# Nanobody swaps against an actinomycete phosphopantetheine-containing protein

The target was a phosphopantetheine-containing protein from Actinomycetes, possibly a single domain of it.

Target sequence: MAVYEGAVAQVWADVIGVDVSEVDTVTSFFDVGGNSFLLIKLVDELNSVLGIETDIVALLEYSTIEEFVAHCNSRLDRAESEPA

Starting nanobody, numbered sequentially along the chain: QVQLVESGGGLVQAGGSLRLSCTASGRTFSIDLMAWFRQAPGKEREFLATVLVEDDETYYMDSVKGRFTISRDKGKNTVYLQMDSLKPEDTAVYYCTAIDIRGPPELYWGQGTQVTVSS

A model of the two together, with the target as the first chain:
């Protein structure tokens, strides 16, 4: 299932405690008040709410919503094109 | 700088247990998170569990929740992974990582320790 910026933005907003209208998809999580506690919470929420099996290293490497969503969809495309 | 050394891997029978250790050295006071990953041959590296250094809060992936326990020894800059009820599917190289996010994020990896679970 494709990952959408709007869905990820809502999870981010819930984790950092702002309205989703305040979320900028090109700003790093760590520049908008993200810290190690919120990083763990973000991984947990992304996995439980969206079912995407992400991790703390992925969010370090792809730390904006735009980058993160592109990464997740790239993984899905590779998995769909390489059937077992 | 931070250097990580894993230990405690080996061969174990299915249903058995192992305890992995990872000791950090260098600029360890700046580490915010420590975590365990594993990588089986031909597969992507898999996140398993993490612990927040400040207050020991933990998070586990569903694949290992209830079987694996991450913990720390603050006095030794050491993180552990207690692995119980091991299955052949747990066979992999297990990696420790440390993460510093007090400035631009920095990520450190150990060399890995092999765990082999025989049926």

All structures and binding outcomes here were computed predictions, not measurements.

## Y59H, I101E and P105L

In the binder's CDR2, Tyr59 lay against the target's Ile40, Val43 and Asp44 and hydrogen-bonded to Asn47. In CDR3, Ile101 touched the target's Phe30, Asn35 and Ser36, and Pro105 touched Phe30 and Leu60.

This mutant was predicted to bind far worse than the starting design, which remained the incumbent. No reliable pose emerged. A carboxylate beside the target's Phe30 may have been costly, but the swaps could not be separated.

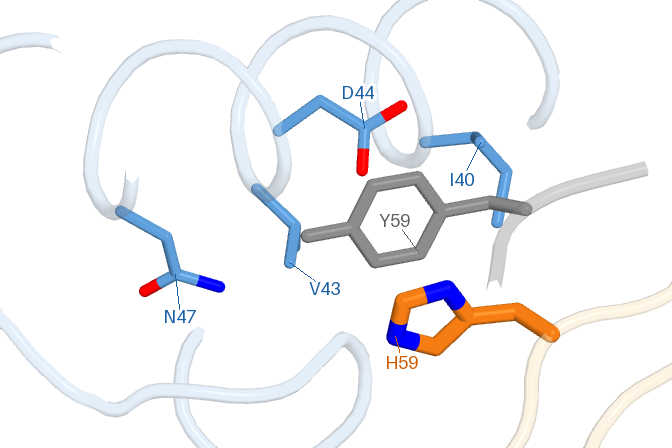
Y59H near target Ile40, Val43, Asp44 and Asn47, with the old side chain gray, the new one orange and target residues blue. Throughout, dashed lines are the polar contacts of just the one model drawn; the text follows the consensus of the predictions, so the two can differ.

## L52R, I101L and P105R

The binder's Leu52, in CDR2, rested on target Ser36 and Phe37, while Ile101 and Pro105 shared target Phe30.

Against the incumbent, predicted binding was judged better, and all three swaps were carried forward. Both arginines kept their predecessors' partners, and Leu101 held Phe30 and Ser36 but left Asn35. Added positive charge may have suited this acidic target, though the contacts showed no clear cause.

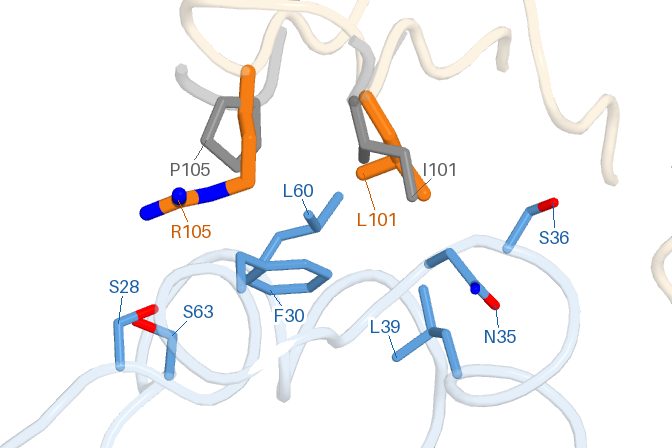
I101L and P105R near target Phe30, Asn35, Ser36 and Leu60.

## L33R, R52H and L101N

Leu33, in the binder's CDR1, sat on target Ser36 and Ile40. Arg52 touched Ser36 and Phe37, and Leu101 touched Phe30 and Ser36.

Introducing these swaps sharply lowered predicted affinity, and they were dropped. The binder could not be placed reliably, perhaps because two nonpolar contacts had turned polar.

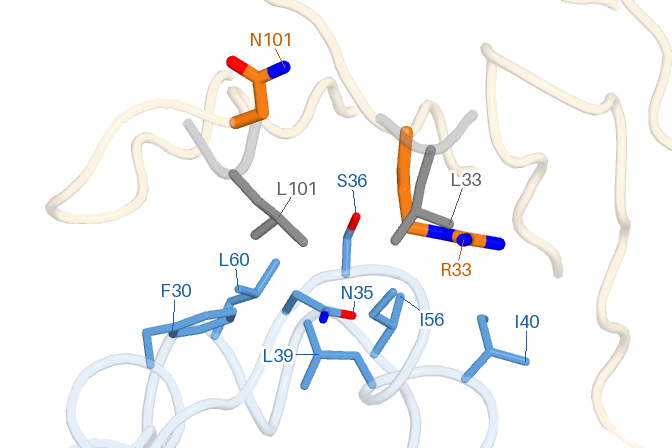
L33R and L101N near target Phe30, Ser36, Leu39 and Ile40.

## R52T, L101I and R105Y

Arg52 lay on target Ser36 and Phe37, Leu101 on Phe30 and Ser36, and Arg105 on Phe30 and Leu60.

The combination seemed to diminish modelled affinity, so the incumbent stayed. Thr52 traded Phe37 for Ile40, Ile101 regained Asn35, and Tyr105 kept only Leu60. Reduced cover of the target's phenylalanines was a plausible cause.

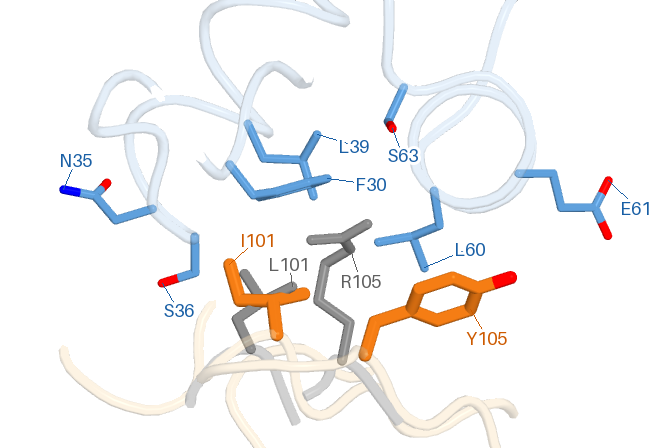
L101I and R105Y near target Phe30, Asn35, Ser36 and Leu60.

## L33R

Here only Leu33, which touched target Ser36 and Ile40, was replaced.

The mutant was predicted to bind far worse and was discarded, with no dependable pose. This swap alone could therefore account for the earlier loss that included it. A long, charged side chain probably fitted poorly against the target's Ile40.

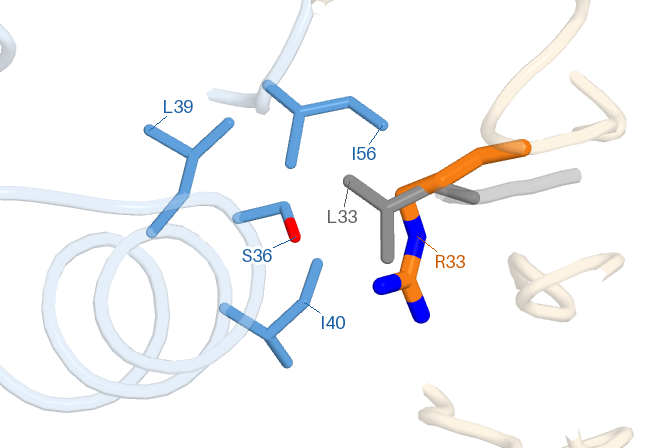
L33R near target Ser36, Leu39, Ile40 and Ile56.

## R52G, Y59M, L101Q and R105H

Arg52 and Tyr59 covered the target helix from Ser36 to Asn47, while Leu101 and Arg105 met target Phe30.

Predicted binding was judged far worse than the incumbent's, and nothing was kept. No trustworthy pose was found, and with so much packing altered, no single swap could be blamed.

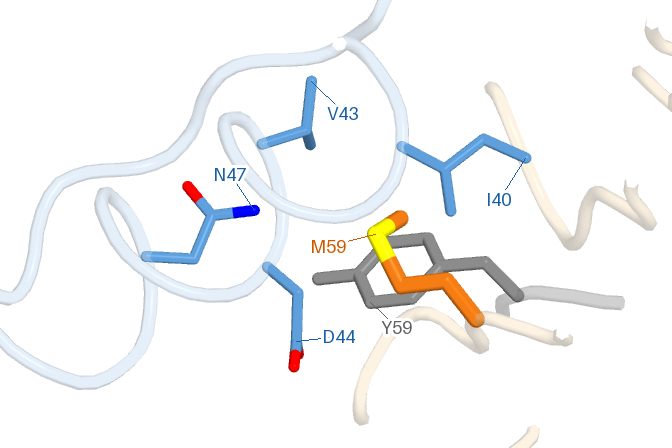
Y59M near target Ile40, Val43, Asp44 and Asn47.

## T50Y

The small Thr50, in the binder's CDR2, touched target Ile40.

Introducing tyrosine greatly lowered predicted affinity, and threonine stayed. The mutant had no reliable pose, suggesting too little room for an aromatic ring here.

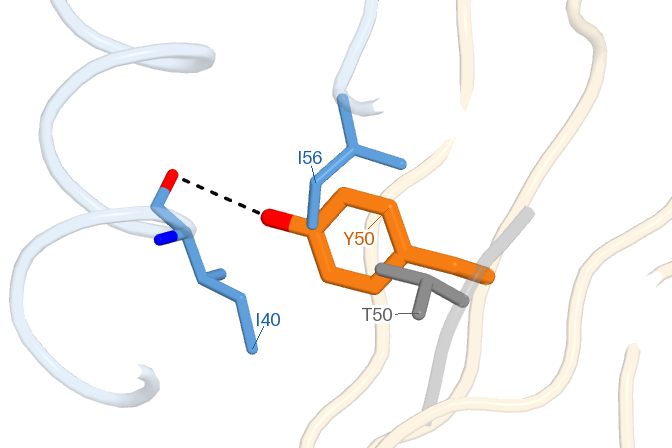
T50Y near target Ile40 and Ile56.

## D32K, R52E, Y59K and I99L

Asp32, in CDR1, only grazed target Ser36. Arg52 and Tyr59 lay along the same target helix, and Ile99, in CDR3, nestled against target Ile56 and Leu60.

These swaps seemed to diminish modelled affinity severely and were rejected. No convincing pose remained to show whether the charge reversals, the lost ring or the reshaped side chain at 99 mattered most.

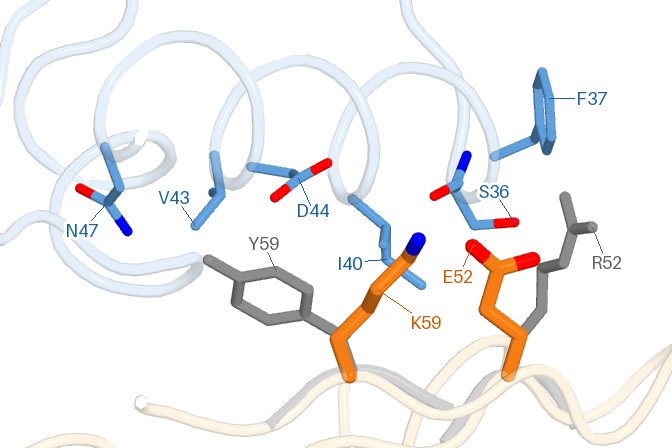
Y59K and R52E, overlaid on the earlier design's pose, near target Ser36, Phe37, Ile40 and Asp44.

## D32K

Asp32, with its marginal contact to target Ser36, was now swapped alone.

The mutant was predicted to bind far worse, had no reliable pose and was dropped. So faint a contact did not explain the loss. Asp32 may instead have helped shape CDR1.

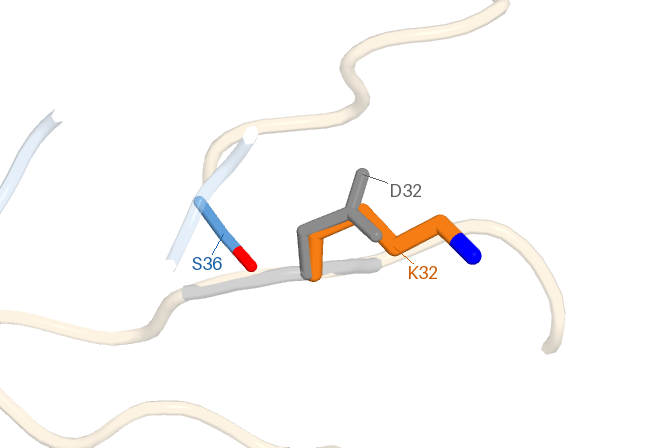
D32K, overlaid on the earlier design's pose, near target Ser36.

## T50F, E57R, Y59R and L107V

Thr50 and Tyr59 shared target Ile40. Glu57, in CDR2, brushed target Phe37, and Leu107, in CDR3, touched target Val57.

Predicted binding was judged far worse, leaving the incumbent in place. The pose was unresolved. Phe50 may have crowded the interface, as suspected for Tyr50, but it was not tested alone.

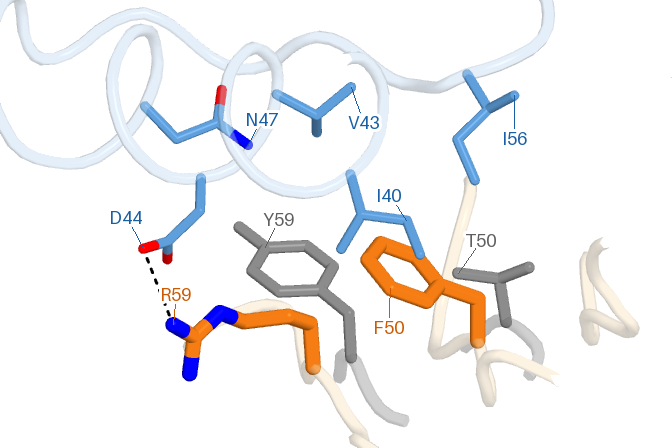
Y59R and T50F near target Ile40, Asp44, Asn47 and Ile56.

## L33K

Leu33, against target Ser36 and Ile40, was changed to lysine.

Introducing this swap sharply lowered predicted affinity, so leucine stayed. As with arginine, no credible pose formed, again suggesting that the site preferred a compact, nonpolar side chain.

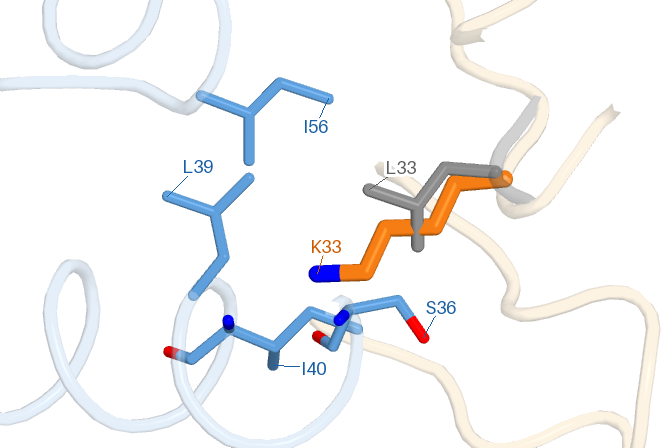
L33K, overlaid on the earlier design's pose, near target Ser36, Leu39, Ile40 and Ile56.

## Y59H

This time Tyr59 was swapped alone. It had spanned target Ile40, Val43 and Asp44 and hydrogen-bonded to Asn47.

The swap seemed to diminish modelled affinity greatly and was not kept. His59 still touched Ile40 and Asp44 but missed Val43 and Asn47. The binder's framework also lost Glu44's salt bridge to target Arg78 and Phe47's contact with target Ile56. Histidine probably lacked tyrosine's combination of reach, ring surface and hydroxyl.

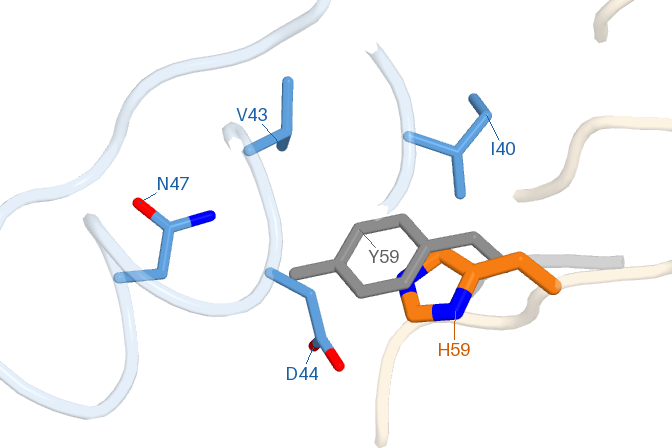
Y59H near target Ile40, Val43, Asp44 and Asn47.

## E57Y

The binder's Glu57 made only glancing contact with target Phe37.

This mutant was predicted to bind better and became the incumbent. Tyr57 settled on target Ile40, while Arg52 gained a contact with Ile40 and a hydrogen bond to Ser36. Tyr59 now hydrogen-bonded to target Asp44. An aromatic ring likely suited this hydrophobic patch better than a carboxylate did.

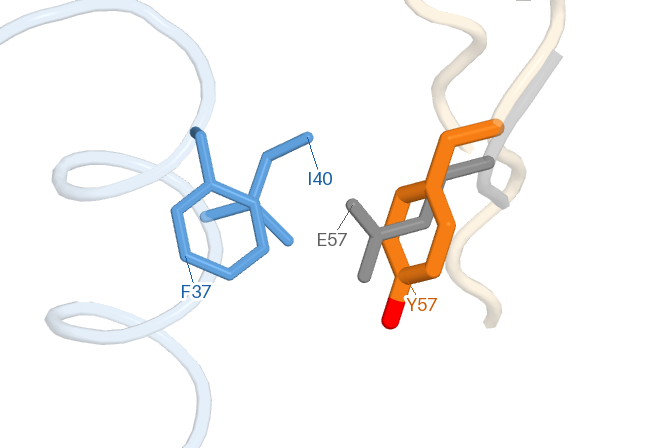
E57Y near target Phe37 and Ile40.

## L33Y, R52M, Y59L and R105M

Leu33, Arg52 and Tyr59 all touched target Ile40, with Arg52 hydrogen-bonded to Ser36 and Tyr59 to Asp44. Arg105 lay on target Phe30 and Leu60.

Predicted binding was judged far worse, and the swaps were discarded. Tyr33 reached target Ile56 and hydrogen-bonded to the backbone at Ser36 and Ile40. Met52, Leu59 and Met105 preserved the packing, and Leu101 gained target Leu60. However, the hydrogen bonds from 52 and 59 vanished, as did Phe47's contact with target Ile56. Those losses, or the bulk at 33, may have outweighed the gains.

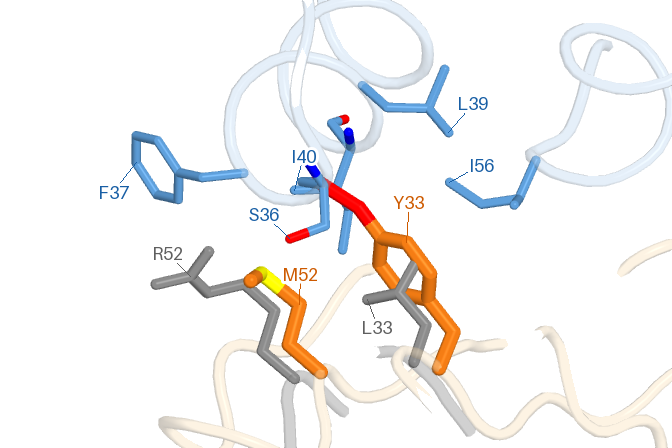
L33Y and R52M near target Ser36, Phe37, Ile40 and Ile56.

## M34L, R102A, R105P and L107N

Met34 in CDR1 and Arg102 in CDR3 had no lasting target contact. Arg105 touched target Phe30 and Leu60, and Leu107 touched Val57.

Introducing these swaps raised predicted affinity, and this mutant became the incumbent. Leu34 and Ala102 stayed off the target, and the restored Pro105 kept Phe30 and Leu60. Asn107 shifted to Leu60, and Leu101 picked up Asn35. CDR3 may have seated better, though no swap was isolated. Arginine at 105 was evidently dispensable in this background.

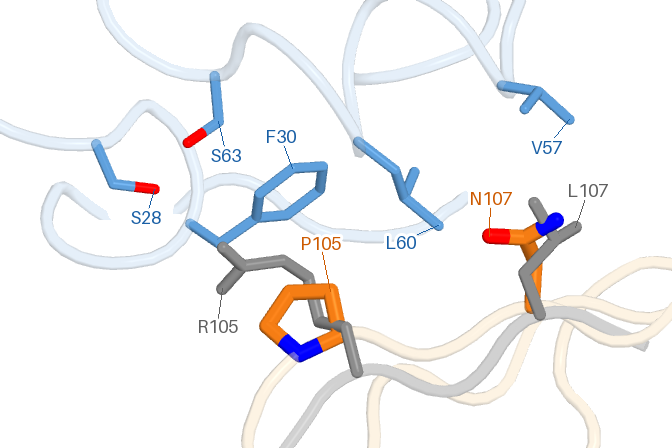
R105P and L107N near target Phe30, Val57 and Leu60.

## D56G, A102P and N107V

Neither Asp56 in CDR2 nor Ala102 touched the target consistently, while Asn107 lay on target Leu60.

These swaps seemed to diminish modelled affinity and were dropped. Gly56 and Pro102 also lacked steady contacts, and Val107 moved to target Val57. Asp32 gained a hydrogen bond to target Ser36, and Tyr59 reached Val43 but lost its bond to Asp44. Arg52 lost its packing on Ser36, and Leu101 left Asn35. Glycine and proline may have altered the loops' shapes.

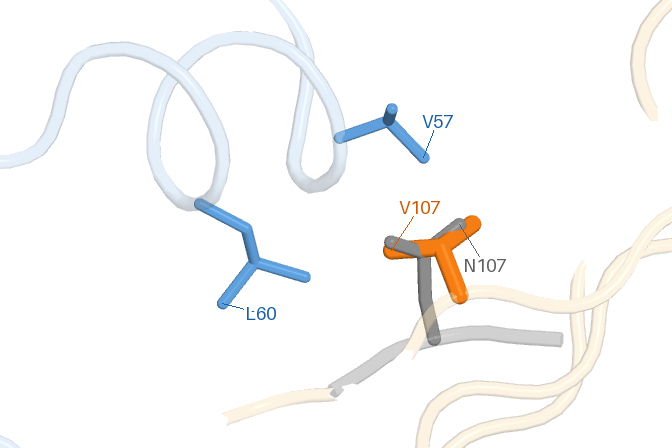
N107V near target Val57 and Leu60.

## The resulting design

The best design carried M34L, L52R, E57Y, I101L, R102A and L107N. It was predicted to bind far better than the start, with a confidently modelled interface.

Final sequence: QVQLVESGGGLVQAGGSLRLSCTASGRTFSIDLLAWFRQAPGKEREFLATVRVEDDYTYYMDSVKGRFTISRDKGKNTVYLQMDSLKPEDTAVYYCTAIDLAGPPENYWGQGTQVTVSS

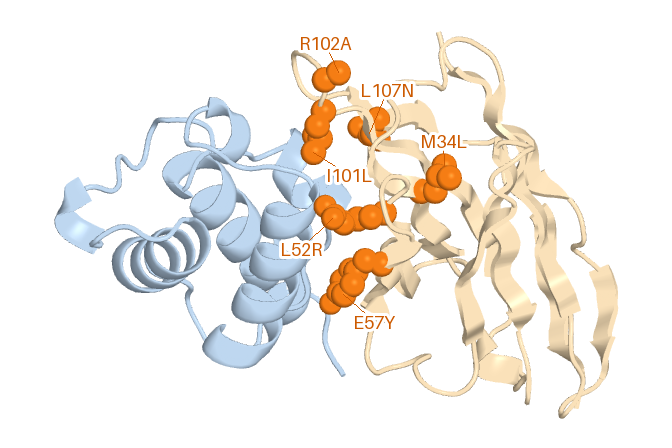
The whole final complex, with the target pale blue, the binder pale orange and side chains that differ from the start as orange spheres.

## What this target wants

The predictions favored close packing around the target's Ile40. That meant leucine at binder position 33, a small threonine at 50, and tyrosines at 57 and 59, the latter hydrogen-bonding to target Asp44. Arg52 added packing and a hydrogen bond to target Ser36, although its benefit was never isolated.

The target's Phe30, Ile56, Val57 and Leu60 formed a second hydrophobic surface. It was covered mostly by nonpolar binder residues: Ile99, Leu101 and Pro105 in CDR3, and Phe37, Phe47 and Trp109 in the framework. The polar Asn107 was also accommodated. Framework charges completed the interface, with Glu44 pairing with target Arg75 and Arg78, and Arg45 with target Asp55 and Glu61. None of these framework positions was varied.

The single swaps argued against arginine or lysine at 33, lysine at 32, tyrosine at 50 and histidine at 59, so positive charge was no general remedy on this acidic target. Every mutant that replaced Tyr59 or put a polar residue at 101 was predicted to bind far worse, though the evidence at 101 came only from combined swaps.